The target is the S1-like domain of protein C146.08c from Schizosaccharomyces pombe.

Target sequence: SFDPPARLEKDQVVAKVVQLKGSALFMVVENNGQELLVEMPPKYRNKIWVRRNGFVIVDKSEFLEKDNKIDGTILYV

Starting minibinder: NEEEEIEKEIERIFFSLKSAEKQLTFFRIIVLVNRALERGENKEEVMKRVEEIVKEAGLPPAVATVMRKKLGL

Modelled complex:
């Protein structure tokens, strides 16, 4: 059980989980309706469980300029 | 069913919030309530904390209403 951050940094957002994609990938939606494909970092796999319709904090900063298929990583569940 | 109605209301509130600060505060309330249910904390005390946060952050009263339902109060 981790405490949520006190502030969102630039490029960090709260999002709702809409689909579990498998392979530690999740489709989430921001408040503005933008869909993001996000990854659970390896260090949290099998320790933290993401649920459909739950909420997460996502960090998009490392993926802003990539043609990578992943839009961000989960920071907190 | 009631659990689905609660989840729908939480979703409605989330999409209604206009600022990142309010969205984060709502998320923190959700975490607080979920932990209270998991740990069997005193629900009335938890709800008092929720109501204080809602007031201080200027969140819609619907946040307090839905969390009261989620706690079974």

All structures and outcomes here are computed predictions, not laboratory measurements.

Round 1. Are the binder mutations F14L, R28Y and R35A predicted to compromise binding relative to the reference, the best design so far (here, the starting one)?

Prediction: Yes, severely. In the reference, F14 rests against target V14, E30, N31 and F55, R28 hydrogen-bonds to the target backbone at P4 and P5, and R35 forms a salt bridge with target D3. The mutant cannot be placed reliably, so no single change can be blamed.

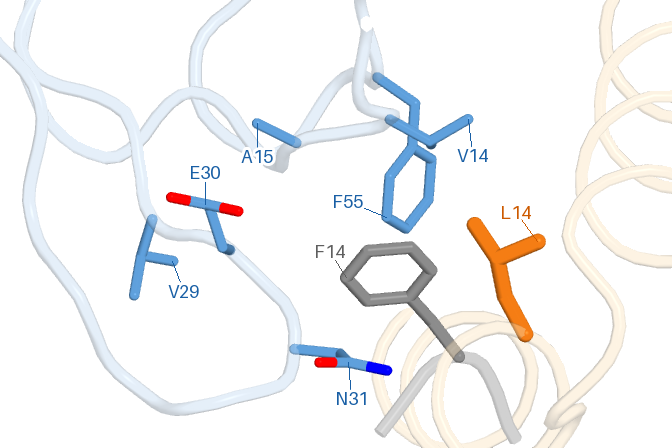
Binder F14L beside target V14, N31 and F55, with the old side chain gray, the new one orange and target residues blue. Only one of the repeated predictions is pictured each time, with dashes for its possible hydrogen bonds; a bond that most other predictions lack is treated as absent in the text.

Round 2. Do F15Q, F27I and V31M strengthen the modelled binding?

Prediction: No, it gets far weaker. The original F15 contacts target V29 and N31, V31 meets target P4, and F27 fills a hydrophobic patch of target P4, V14, F55, V56, I57 and Y76. Isoleucine may be too small for that patch, but no dependable complex emerges to show it.

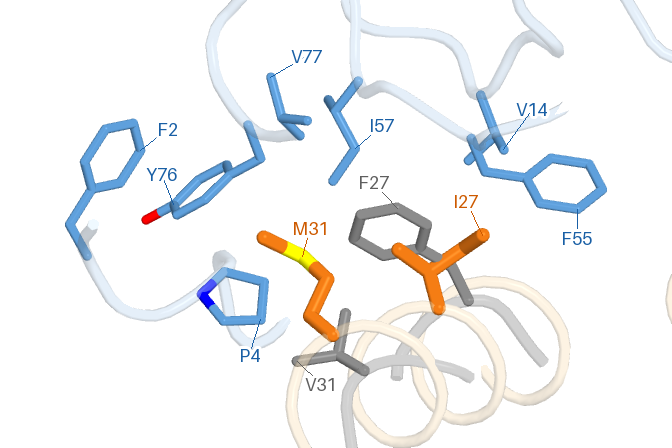
Binder F27I and V31M near target P4, F55, I57 and Y76.

Round 3. In what direction, if any, would F27Y and E41L move computed binding?

Prediction: It stays about level, and the reference stands. Y27, on helix 2, keeps the phenylalanine's contacts except target Y76, suggesting that another aromatic ring suits the patch. Binder loop position 41 makes no lasting contact as either residue.

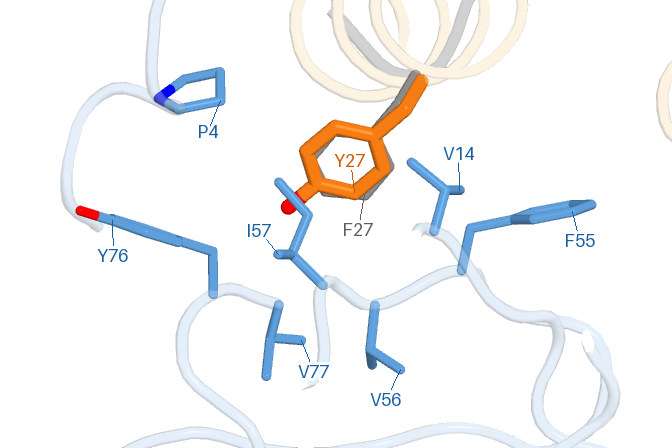
Binder F27Y among target P4, V14, F55, I57 and Y76.

Round 4. Are A20K and K22E expected to compromise binding?

Prediction: No, they improve it, and both enter the reference. On helix 2, A20 only grazes target L8, whereas K20 lies against it and hydrogen-bonds to the target backbone at E9, K10 and Q12. Lysine offers both a hydrocarbon stem for packing and an amine for backbone carbonyls. Binder position 22 has no steady partner, so K20 is the likelier contributor, though it is not tested alone.

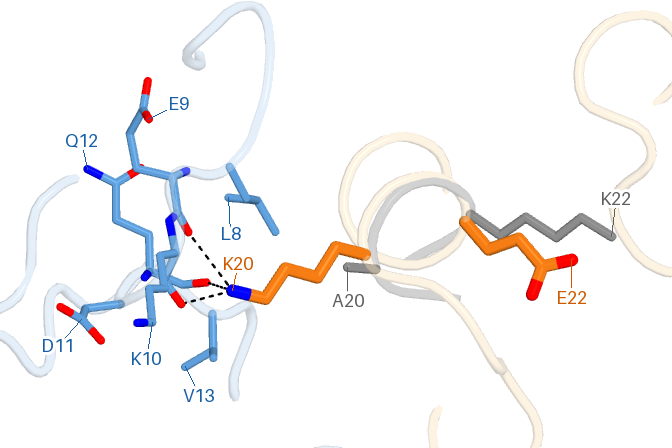
Binder A20K and K22E, with target L8, E9, K10 and Q12.

Round 5. Do F14V and R28M strengthen predicted binding?

Prediction: No, it becomes much weaker. On helix 1, F14 spans target V14, A15, E30, N31 and F55, but valine reaches only F55. M28 contacts target P4 and Y76 but lacks arginine's hydrogen bond to the P5 backbone. Binder L17 and Q23 also lose their hydrogen bonds to target N31. Either mutation could contribute.

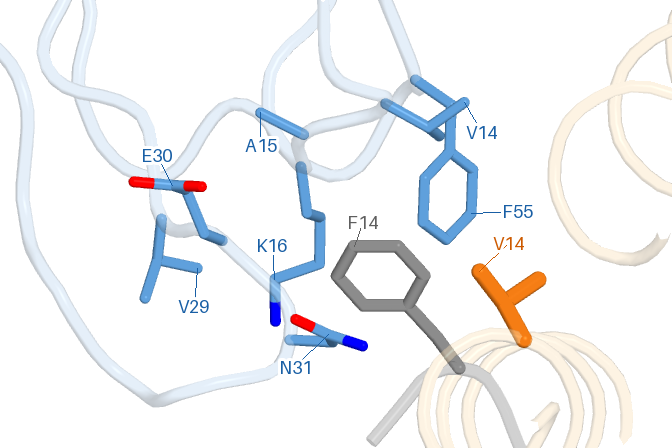
Binder F14V beside target V14, E30, N31 and F55.

Round 6. Which way, if any, would F14I and L17N move modelled binding?

Prediction: Sharply downward. Like valine, isoleucine retains only target F55. In the binder's loop, N17 loses the backbone hydrogen bond that L17 makes to target N31, and nearby Q23 lets go of target V14 and N31. A branched aliphatic side chain seems a poor substitute for the broad ring at 14, although the loop mutation may share the blame.

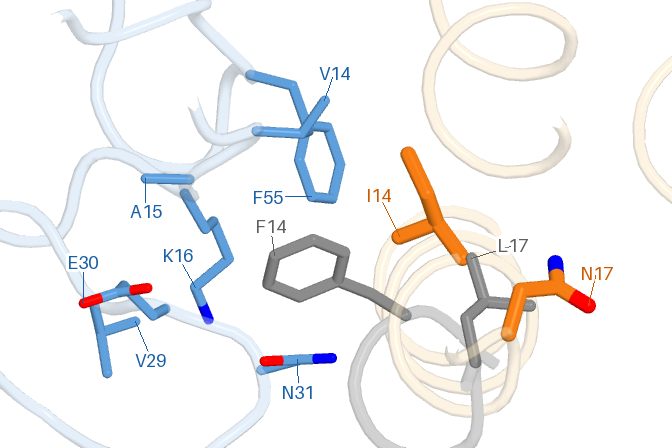
Binder F14I and L17N near target V14, N31 and F55.

Round 7. Do F14Y and K20W compromise computed binding relative to the reference?

Prediction: Yes, they do. Y14 stays well packed and hydrogen-bonds to the target backbone at V14, V29 and N31. W20 leans on target R7 and L8 but gives up lysine's bonds to target E9, K10 and Q12. That loss plausibly outweighs any gain, leaving tyrosine's own effect unresolved.

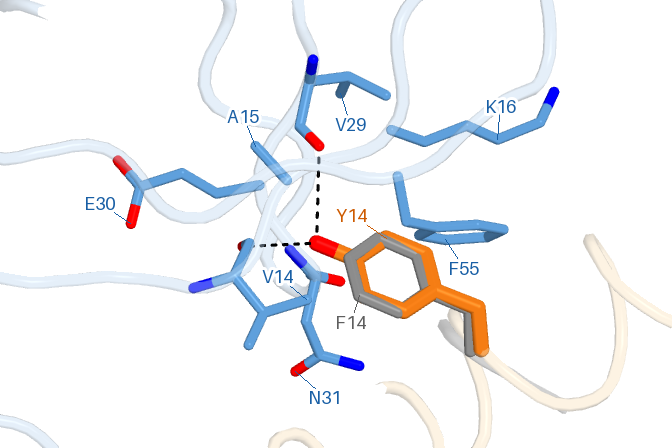
Binder F14Y among target V14, V29, N31 and F55.

Round 8. Are L17H, Q23L and R35N expected to strengthen binding?

Prediction: No, it stays about the same, and the reference is kept. H17 and L23 lose hydrogen bonds to target N31, but L23 still sits against target V14 and N31, and binder S16 gains a backbone hydrogen bond to N31, perhaps compensating. R35 only skims target S1 and F2 in this reference, so it may have little to lose.

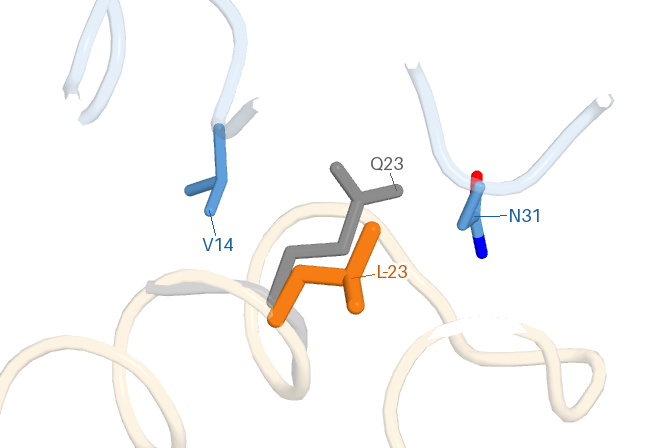
Binder Q23L beside target V14 and N31.

Round 9. In what direction, if any, would F15A and Q23A move predicted binding?

Prediction: Slightly upward, and both are carried forward. The alanines largely give up F15's packing against target V29 and N31 and Q23's hold on target V14 and N31. Meanwhile, binder L24 reaches target V14, and binder R28 and V31 gain a backbone hydrogen bond and packing, respectively, at target P4. Smaller side chains may let helix 2 settle more favorably.

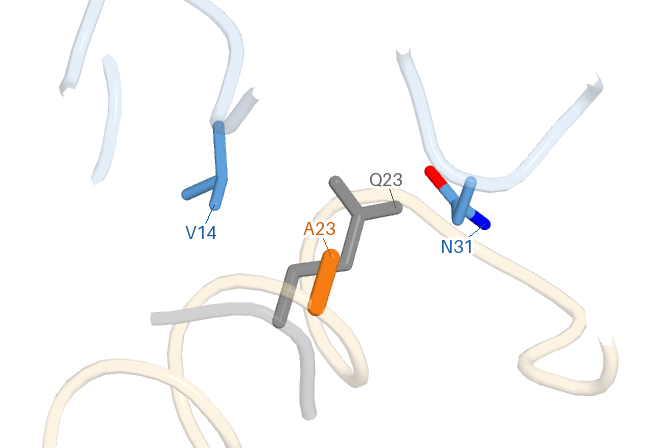
Binder Q23A beside target V14 and N31.

Round 10. Do I10L and L24D compromise the modelled binding?

Prediction: Yes, they weaken it. L10 meets target F55 as isoleucine does. L24 covers target R7, L8 and V14, whereas D24 keeps only L8, and binder F27 slips off target P4 and Y76. A short, charged side chain probably fits this partly hydrophobic surface poorly, and it forms no salt bridge with target R7.

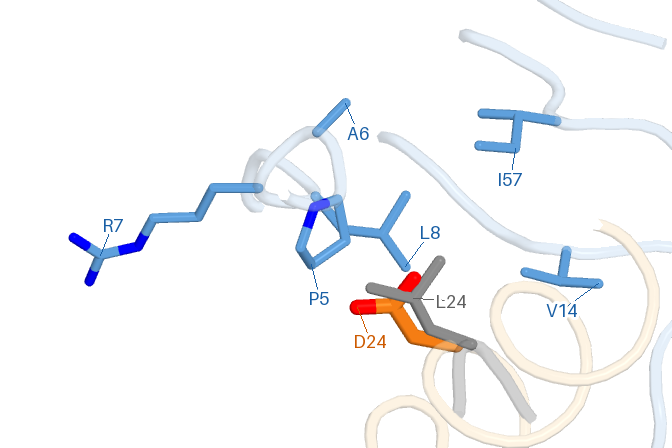
Binder L24D near target R7, L8 and V14.

Round 11. Do E7D and E38A strengthen computed binding to the target?

Prediction: No, it is roughly unchanged, so the reference remains. On helix 1, E7 merely brushes target N53, while D7 forms a salt bridge with target R51. Binder position 38 has no stable contact either way. The contacts do not explain why the new charge pair brings no net gain.

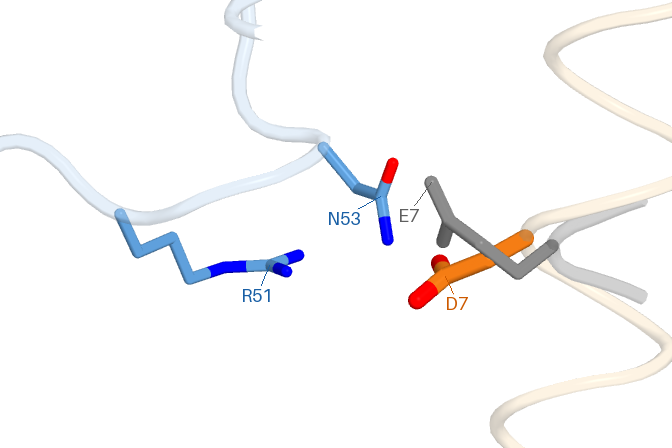
Binder E7D beside target R51 and N53.

Round 12. Which way, if any, would E3Q, E7D and I10L move predicted binding?

Prediction: Upward by a little, and all three join the reference. D7 again pairs with target R51 and now also rests on N53. Q3 just reaches target R51, unlike E3. L10 keeps target F55, which binder F26 now contacts too. No mutation earns the credit alone, but the tolerance of I10L here points to L24D as the trouble in round 10.

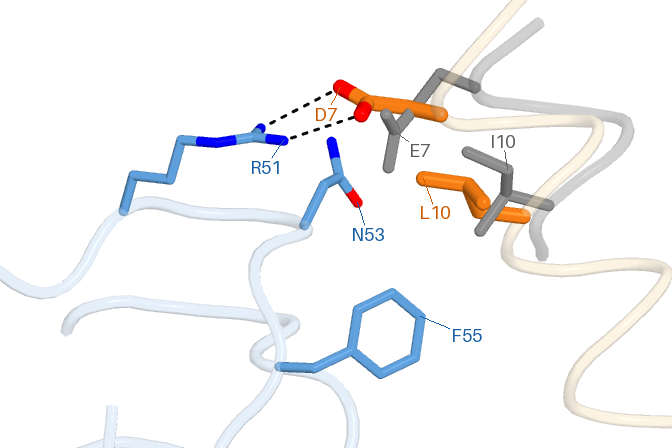
Binder E7D and I10L with target R51, N53 and F55.

Round 13. Are E11S, S19T and A36G predicted to compromise binding?

Prediction: No, the variant roughly matches the reference, without replacing it. S11 trades glutamate's salt bridge with target K16 for a hydrogen bond, so a neutral polar partner may suffice. T19 gains a faint contact with target N31, and binder position 36 has no steady partner before or after.

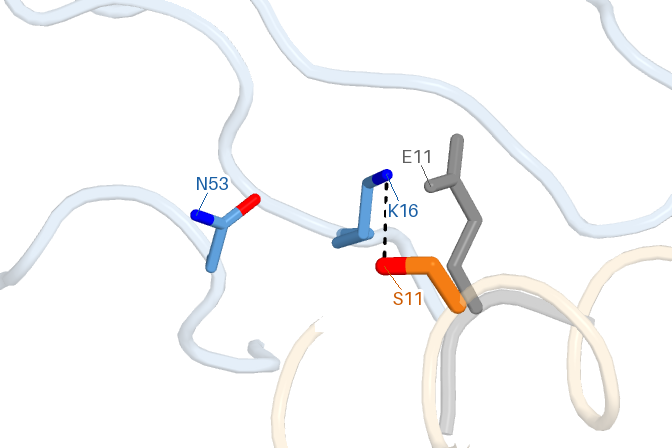
Binder E11S near target K16 and N53.

Round 14. Do K20L and F27M strengthen modelled binding?

Prediction: No, it gets weaker. L20 preserves the packing against target L8 but has no amine for the backbone of target E9, K10 and Q12, echoing round 7. M27 covers most of the hydrophobic patch but misses target P4. Both losses could matter.

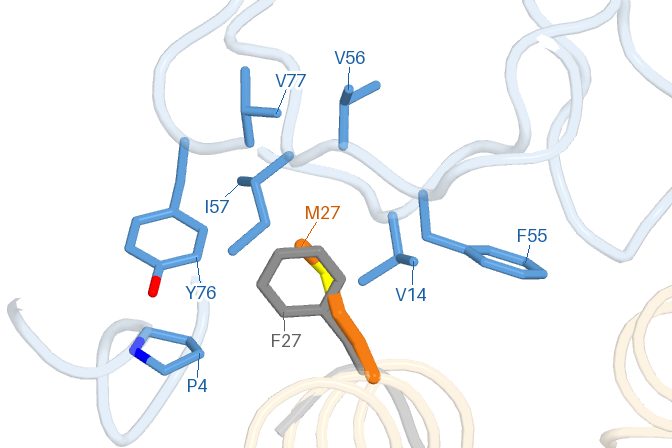
Binder F27M among target P4, V14, F55, I57 and Y76.

Round 15. In what direction, if any, would A15K, F27R and R35E move computed binding?

Prediction: Downward. R27 hydrogen-bonds to the target backbone at F55 and V77, but loses target P4 and brings a charge into hydrophobic surroundings, probably at a cost. In this reference R35 bonds to the backbone of target F2 and pairs with target D3; E35 does neither and shares D3's charge. K15, like alanine, hardly meets target N31.

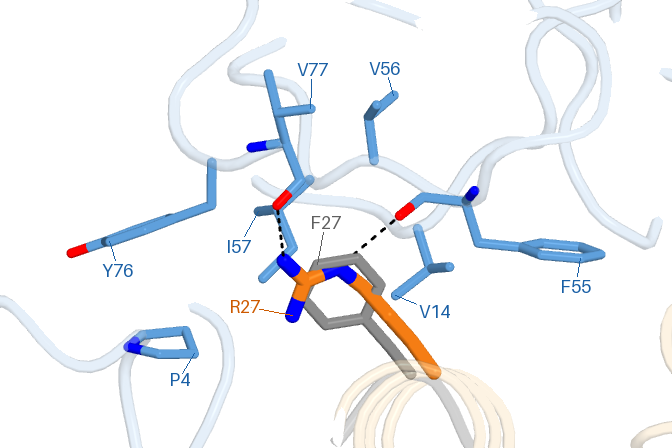
Binder F27R among target P4, V14, F55, I57 and V77.

The best design overall is the reference from round 12, carrying E3Q, E7D, I10L, F15A, A20K, K22E and Q23A. It is predicted to bind far better than the starting design, and its interface is modelled with confidence.

Final minibinder: NEQEEIDKELERIFASLKSKEEALTFFRIIVLVNRALERGENKEEVMKRVEEIVKEAGLPPAVATVMRKKLGL

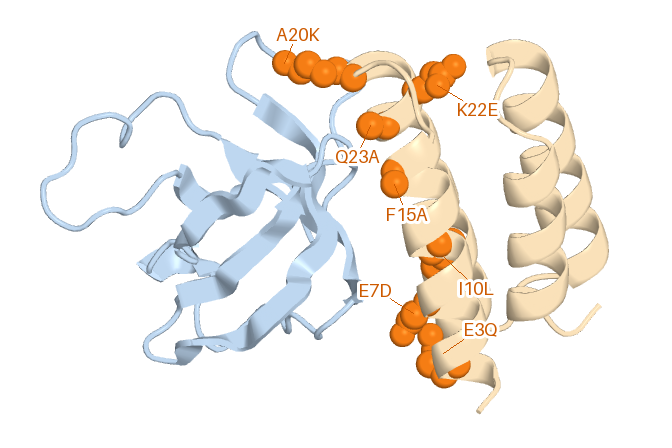
The final complex, with the target pale blue, the binder pale orange and side chains that differ from the start as orange spheres.

What does this target want from a binder? The predictions favor aromatic rings at binder positions 14 and 27, both contacting target V14 and F55. Phenylalanine serves at both, and tyrosine appears tolerated at 27. Around them, binder L10, F26 and I30 cover target F55, L24 lies against target R7 and L8, and V31 meets target P4. Alanine is enough at binder positions 15 and 23.

Among polar contacts, the predictions favor lysine at binder position 20, reaching the target backbone at E9, K10 and Q12. The best design also keeps R28 on the backbone of target P4 and P5, and L17's backbone bond to target N31. The salt bridges from binder D7, E11 and R35 to target R51, K16 and D3, respectively, appear less decisive.

The predictions argue against aliphatic residues at binder position 14, nonaromatic ones at 27, hydrophobic replacements for K20 and aspartate at 24. Each warning is an inference from mutations made in combination.